Client: My target is a four helix bundle protein: MGRDFHKLKIFNLSYAFLLDVYRFLPNLPEFEFRNIFSQLQRAATSVVLNIVEGSSSMSNKVFLNHLNYSYGSCKEVEVLLLLCFDLGYIEKDLFSDLSSCLEELKASLFLFMRSVDKEIFLKKNNYALV

My starting design is a 66-residue minibinder: MALRMTDEEIDEFAASFKAQLDEIESSDLDPFEKARRLVEVLLAFDEIVEGMSDEEMRVLQRRLRQ

Predicted complex (target, then binder):
């Protein structure tokens, strides 16, 4: 199982993405501070928080639950970024860059969740784990 | 009246936040530690920002854009 490689990839992608989101946030108009700013801030931080907290778990089930929350937060960030683009708050090039990073993060996270889930299934059915 | 941060206190807060992000980014920390430290900094930032008035947020926004 290449779990350590996937962890490094997810940490790098999530760190870089979260930093870029926070550097964008101040560009939102003032009237969005209690709305889109707050929602995007919380959702983006939740992506990384759940990956970090889950990785410290002793239990694969707890870890998978955190990863599920992180994946859900990625989808929320996706919607909020699209809303920012449609409202004209974010330029096309930056939106494309953030969306590409987020898609890579989502893909990597999904694959990692499948591998963790497979380990849980194999243990439950008394398979020899390698 | 509610207690408020002065413009100078907001300037210091914004500068400290930017410095912490720069420190993490330029550090030799491994990817896990960078992610963990970033989340810590952002949760602390978010807590303070949540308590800010609209006027305080306006000042903060100007400083962060620079």
């Amino acid at each position: 199982m290449g779990r350590d490689f996937h962890k490094l990839k997810i940490f790098n992608l999530s760190y870089a993405f979260l930093l870029d989101v926070y550097r964008f946030l101040p560009n939102l108009p003032e009237f969005e501070f209690r709305n889109i700013f707050s929602q995007l801030q919380r959702a983006a931080t939740s992506v990384v928080l759940n990956i970090v907290e889950g990785s410290s778990s002793m239990s694969n089930k707890v870890f998978l639950n955190h990863l599920n929350y992180s994946y859900g937060s990625c989808k929320e960030v996706e919607v909020l970024l699209l809303l920012c683009f449609d409202l004209g708050y974010i330029e096309k090039d930056l939106f494309s860059d953030l969306s590409s990073c987020l898609e890579e993060l989502k893909a990597s996270l999904f694959l990692f969740m499948r591998s963790v889930d497979k380990e849980i299934f194999l243990k439950k059915n008394n398979y020899a784990l390698v | 009246m509610a207690l408020r941060m002065t413009d100078e206190e907001i300037d210091e807060f914004a500068a400290s936040f930017k410095a912490q992000l720069d420190e993490i980014e330029s550090s030799d920390l491994d990817p896990f530690e960078k992610a963990r430290r970033l989340v810590e900094v952002l949760l602390a930032f978010d807590e303070i920002v949540e308590g800010m008035s609209d006027e305080e947020m306006r000042v903060l926004q100007r400083r962060l854009r620079q």

How does it sit?

Consultant: The structures and binding effects here are all computed, and none of these binders has been made or tested. Binder helix 2 lies along the target, with P31 and F32 against target F11, L38 and L42 against target L18, and V39 against target V48 and L49. Helix 1 meets target Y15, L19 and R23. The loop after helix 2 reaches target R34, and helix 3 covers target P26, E30 and F33. Residues are the binder's unless I call them the target's, and each candidate is compared with the reference, the best design so far.

Client: How's binding affected by E25Y?

Consultant: Very negatively, in the prediction. E25, in helix 1, has a backbone hydrogen bond to target Y15, rests against target L19 and forms a salt bridge with target R23. The mutant can't be placed reliably, so I can only infer that lost charge or added bulk is responsible. The starting design remains the reference.

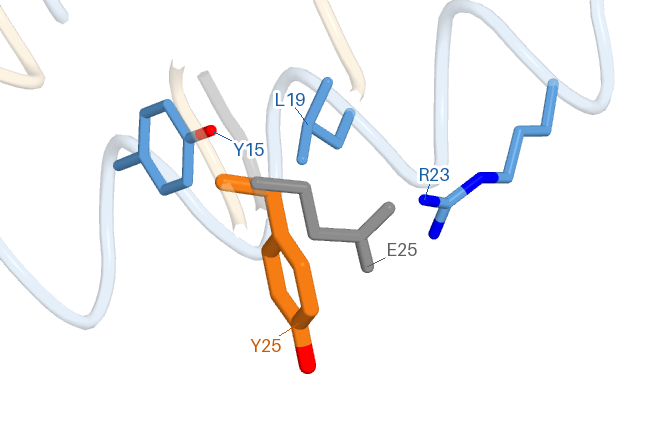
E25Y beside target Y15, L19 and R23, with the old side chain gray, the new one orange and target residues blue. The close-ups each come from a single predicted structure, whose polar contacts are dashed; the text follows the consensus of the predictions, so the two can differ.

Client: Are E25Q, L43Q, R58M and L64M together a predicted gain in affinity?

Consultant: No, they reduce predicted affinity and are dropped. Q25 hydrogen-bonds to target R23 and M58 still touches target E30, but both salt bridges are gone. Q43 loses leucine's contact with target T45, while M64 stays on target P26. Lost charge pairing may contribute, though no single mutation can be blamed.

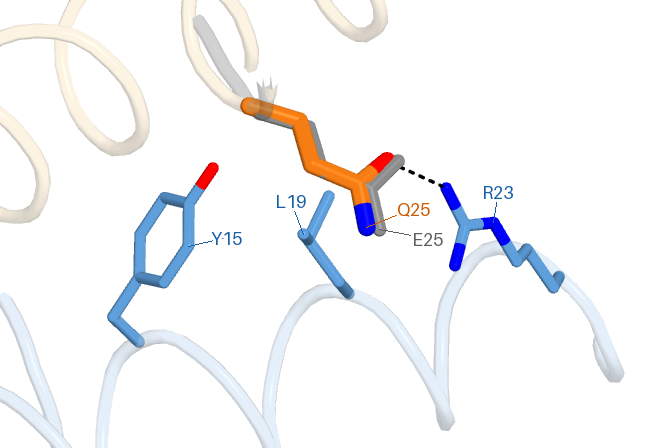
E25Q with target Y15, L19 and R23.

Client: Tell me plainly whether M52D helps or harms binding.

Consultant: It harms predicted binding severely and is discarded. M52, in the loop, has a backbone hydrogen bond to target R34, and with aspartate no dependable complex emerges. That bond alone doesn't explain the loss; perhaps a short, charged side chain reshapes the loop.

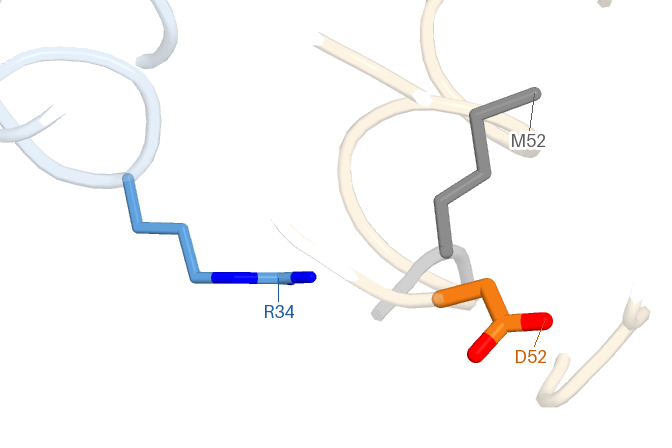
M52D with target R34.

Client: True or false: L42I makes this a weaker binder.

Consultant: False, it is predicted to be stronger and becomes the reference. In helix 2, isoleucine keeps leucine's contacts with target L18 and Y22 and adds target T45, although P31 loses target L8. A side chain that branches nearer the backbone may fit this spot better.

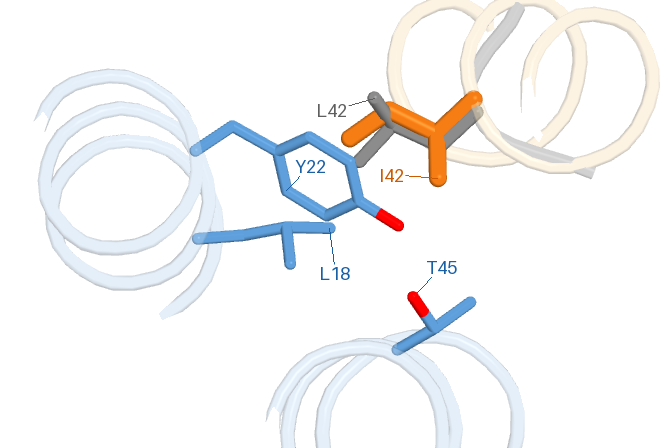
L42I with target L18, Y22 and T45.

Client: How's binding affected by R36S?

Consultant: It isn't, really, according to the prediction, so R36 stays. Arginine lies against target V52, which serine only grazes. That contact appears to contribute little.

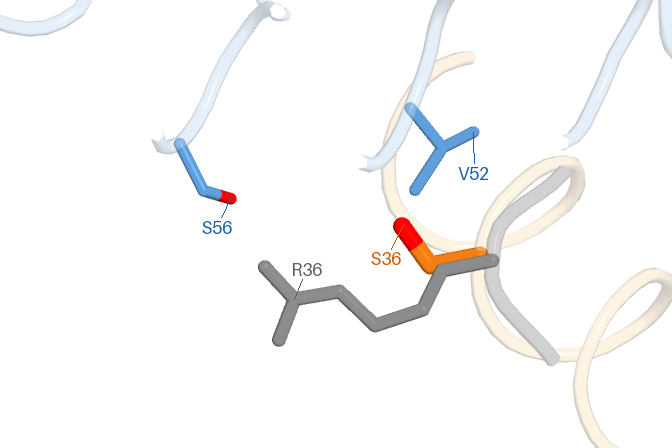
R36S with target V52 and S56.

Client: Is I42V a gain-of-affinity mutation?

Consultant: Yes, predicted affinity improves, and V42 enters the reference. Valine keeps target Y22 while giving up target L18 and T45. Lost contacts don't explain a gain, but a smaller residue may let helix 2 settle more comfortably.

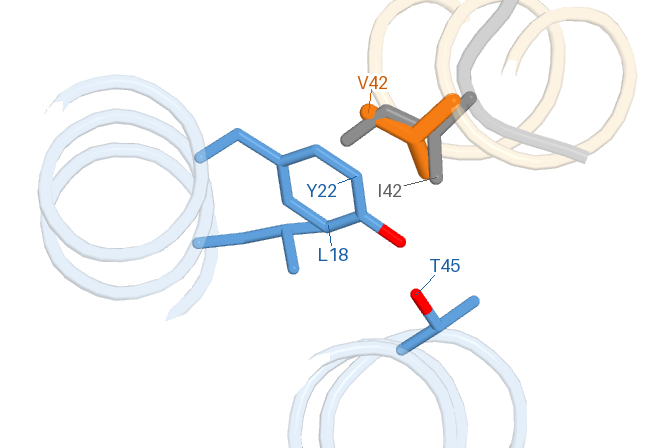
I42V with target L18, Y22 and T45.

Client: Tell me plainly whether combining F32E, V42S, M57V and Q61H helps or harms.

Consultant: It helps predicted binding, and all four carry forward. S42 still touches target Y22, now hydrogen-bonding to it, and adds contact with target T45 and a backbone hydrogen bond to target Q41. A small hydroxyl plausibly suits those polar neighbours.

In helix 3, H61 keeps glutamine's hydrogen bond to the backbone of target L28 and its contact with target F33, trading target P26 for target P29 and E30. E32 keeps target F11 but loses target V52, and V57 keeps target F33 but loses target F37. Elsewhere, F45 shifts from target Y22 to target F37, L21 gains target Y22, and A35 gains target F11, while L43 eases off target T45 and D46 loses its bond to target Y22. The credit belongs to the group.

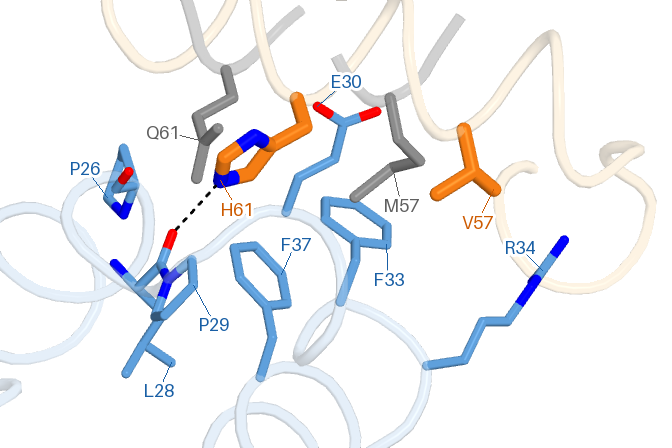
Q61H and M57V with target P26, L28, P29, E30, F33 and F37.

Client: True or false: R36L weakens binding.

Consultant: False; computed binding barely shifts, and the reference stands. Here R36 touches target V52 and hydrogen-bonds to target S55 and S56. Leucine merely brushes target V52, so even those bonds look dispensable.

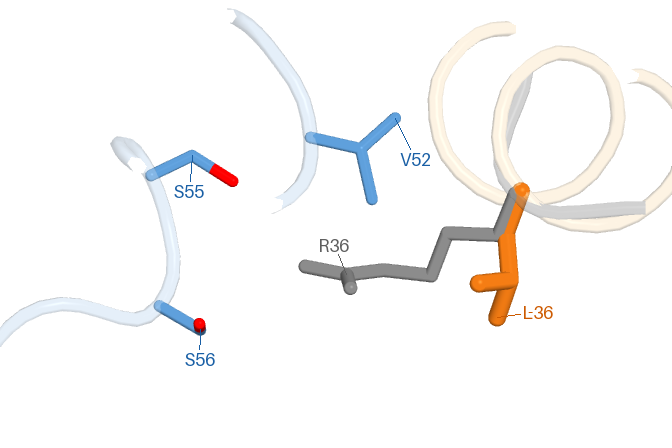
R36L with target V52, S55 and S56.

Client: How's binding affected by F17I?

Consultant: Negatively, by a wide predicted margin, so F17 stays. Its ring reaches from helix 1 to target Y22, and the isoleucine version finds no convincing placement. The aromatic contact may matter, or phenylalanine may support the binder's own fold.

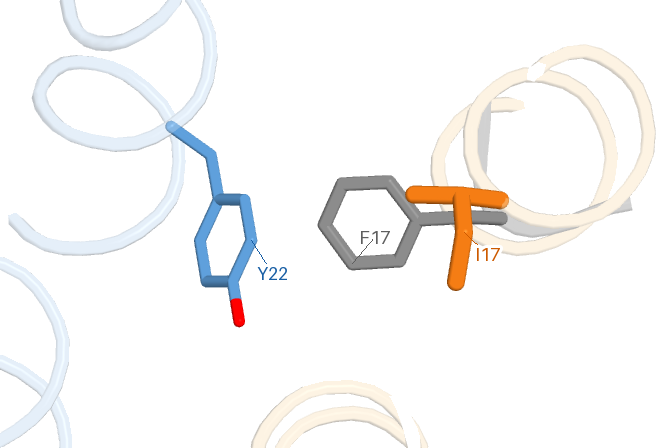
F17I with target Y22.

Client: Does L43G bring a gain in affinity?

Consultant: No, it sharply reduces expected affinity and is rejected. L43 hardly reaches target T45, so its contacts don't explain why the mutant lacks a trustworthy pose. Glycine removes the side chain and tends to destabilize helices, which could undermine helix 2.

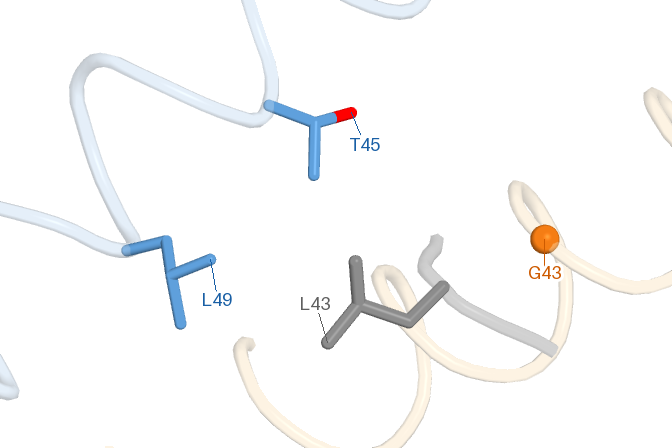
L43G with target T45 and L49.

Client: Plainly, does D46E help or harm?

Consultant: Neither, really, as modelled, and D46 stays. Aspartate forms a salt bridge with target R42, whereas the longer glutamate touches and hydrogen-bonds to target Q41. E50 also loses its bridge to target R42, while R65 gains a bond to the backbone of target P26. The gains and losses may cancel.

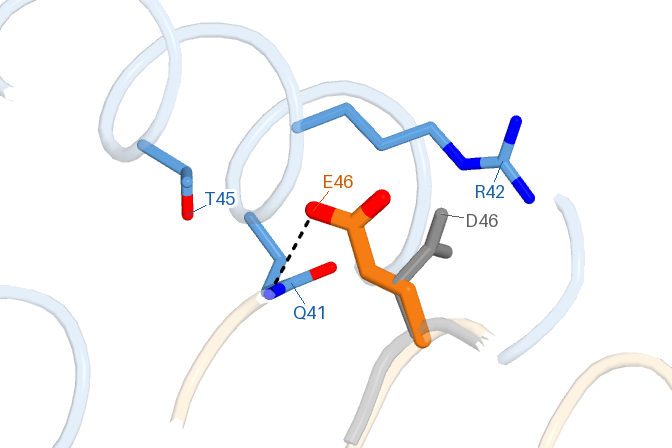
D46E with target Q41, R42 and T45.

Client: True or false: V49R makes the binder weaker.

Consultant: False; predicted binding is about level, so V49 remains. Valine contacts target F33 and has a backbone hydrogen bond to target R34. Arginine instead lies against target F37 and hydrogen-bonds to target S38 and the backbone of target F33. Among other shifts, L60 leaves target F33 and H61 loses target L28 and E30, so the new bonds seem to come at a price.

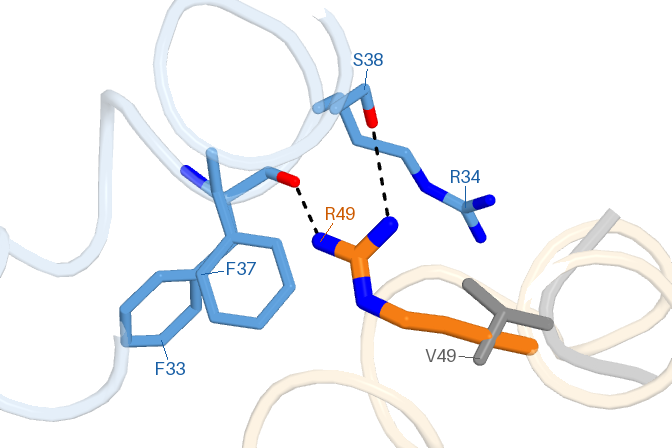
V49R with target F33, R34, F37 and S38.

Client: How's binding affected by E32F?

Consultant: Hardly at all in the prediction, and E32 stays. Restoring phenylalanine keeps target F11 and recovers target V52, while A35 loses target F11. This reversal suggests that F32E contributes little to the earlier group's gain.

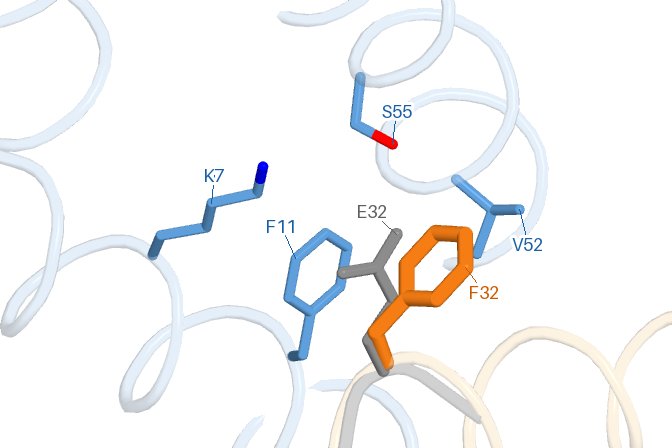
E32F with target K7, F11, V52 and S55.

Client: Is E32D a gain-of-affinity mutation?

Consultant: No, computed affinity is essentially unchanged, and the reference holds. The shorter acid touches target F11 as glutamate does, so reach seems unimportant here.

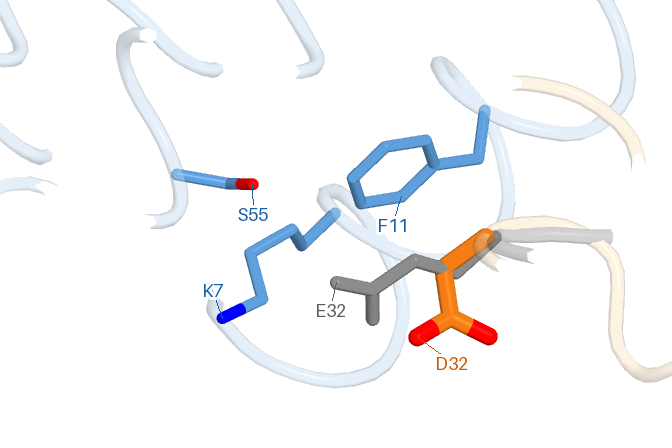
E32D with target K7, F11 and S55.

Client: Tell me plainly whether E32Y helps or harms.

Consultant: Neither, by the prediction, so it isn't kept. Tyrosine retains target F11 and adds packing and a backbone-to-backbone hydrogen bond with target H6, which D30 also engages. Meanwhile P31 loses target L8, A35 loses target F11, and E50 loses target R42. Position 32 appears to accept acids and aromatics alike.

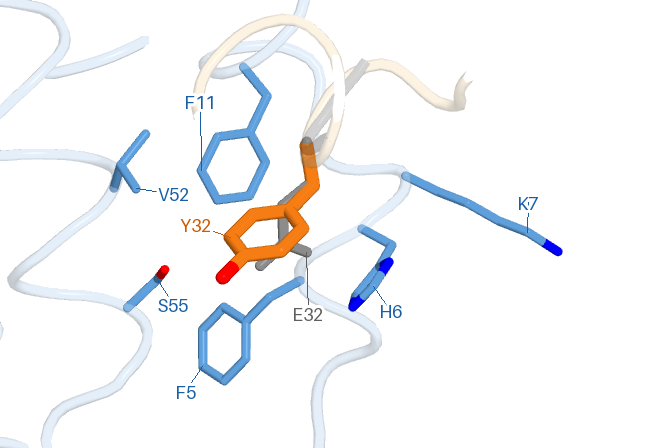
E32Y with target F5, H6, K7, F11, V52 and S55.

Client: True or false: L21F, K34E, S42A and F45A together weaken binding.

Consultant: True, predicted binding becomes far weaker, and the reference stands. In the reference, L21 contacts target L19 and Y22, K34 contacts target Y15, S42 hydrogen-bonds to target Y22, and F45 contacts target F37. This candidate has no reliable bound arrangement. It adds bulk, reverses a charge, and removes a hydroxyl and a ring, and any of these could be responsible.

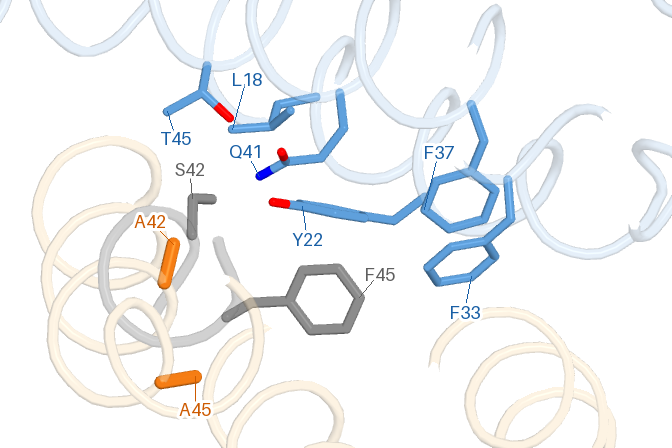
S42A and F45A, laid onto the earlier design's pose, with target L18, Y22, F33, F37, Q41 and T45.

Client: How's binding affected by S53N?

Consultant: It isn't appreciably, as computed, and S53 stays. Both loop residues only skim target R34, so the swap changes little locally, though L64 loses target F33.

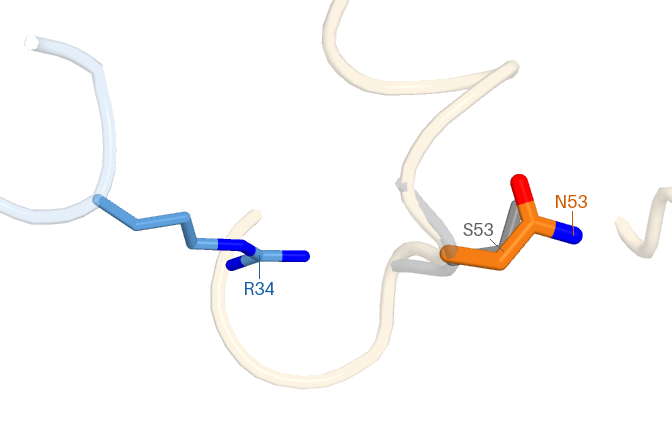
S53N with target R34.

Client: Do M52F, D54Y, R58Y and R62N together raise affinity?

Consultant: No, predicted affinity is about the same, and none is adopted. F52 preserves the backbone bond to target R34, and Y58 still lies against target E30. Y54 gives up a marginal touch on target R34, and position 62 has no lasting target contact either way. Set beside M52D, this hints that position 52 prefers a hydrophobic side chain.

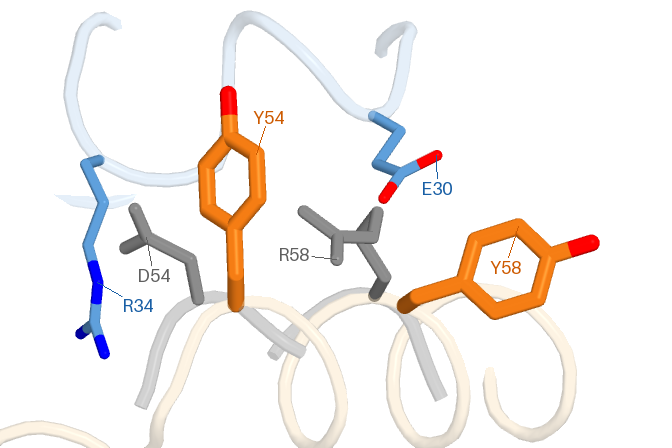
R58Y and D54Y with target E30 and R34.

Client: Plainly, does combining F17E, R36S, L43A and S53Y help or harm?

Consultant: It harms predicted binding greatly and is dropped. No credible pose remains to compare with F17 on target Y22, R36 on target V52, S55 and S56, or the faint contacts of L43 and S53. Earlier single mutations make positions 17 and 43 the likelier culprits, but this candidate doesn't separate them.

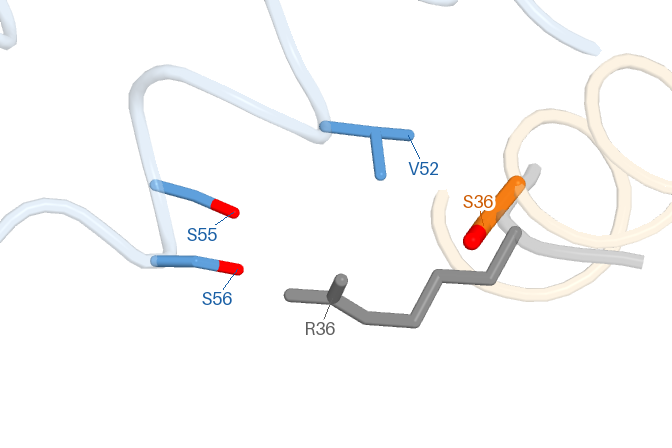
R36S, laid onto the earlier design's pose, with target V52, S55 and S56.

Client: Which design comes out best overall?

Consultant: The one carrying F32E, L42S, M57V and Q61H relative to the start: MALRMTDEEIDEFAASFKAQLDEIESSDLDPEEKARRLVEVSLAFDEIVEGMSDEEVRVLHRRLRQ

It is predicted to bind far better than the starting design, and its interface is modelled with confidence.

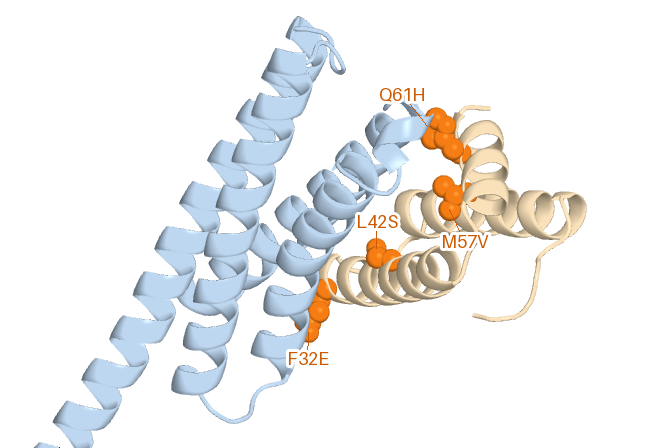
The final complex, with the target pale blue, the binder pale orange and side chains that differ from the start as orange spheres.

Client: So what does this target want from a binder?

Consultant: The predictions favor a largely hydrophobic face with a small residue at position 42, opposite target Y22. Isoleucine improves on leucine there and valine on isoleucine, while hydrogen-bonding serine succeeds as part of a group. Around it, the best design puts F17 and L21 on target Y22, L38 on target Y15, L18 and L19, V39 on target V48 and L49, and F45 on target F37. V49, V57, L60, H61 and L64 gather around target F33. Acids meet the target's arginines: E25 pairs with target R23, and D46 and E50 with target R42.

Positions 32, 36, 46, 49 and 53 tolerate the single mutations tried, without gaining from them. The predictions favor keeping an aromatic at 17, glutamate at 25, leucine at 43 and a hydrophobic residue at 52, and avoiding F17I, E25Y, L43G and M52D. Even a side chain that scarcely meets the target may be holding the binding surface in shape.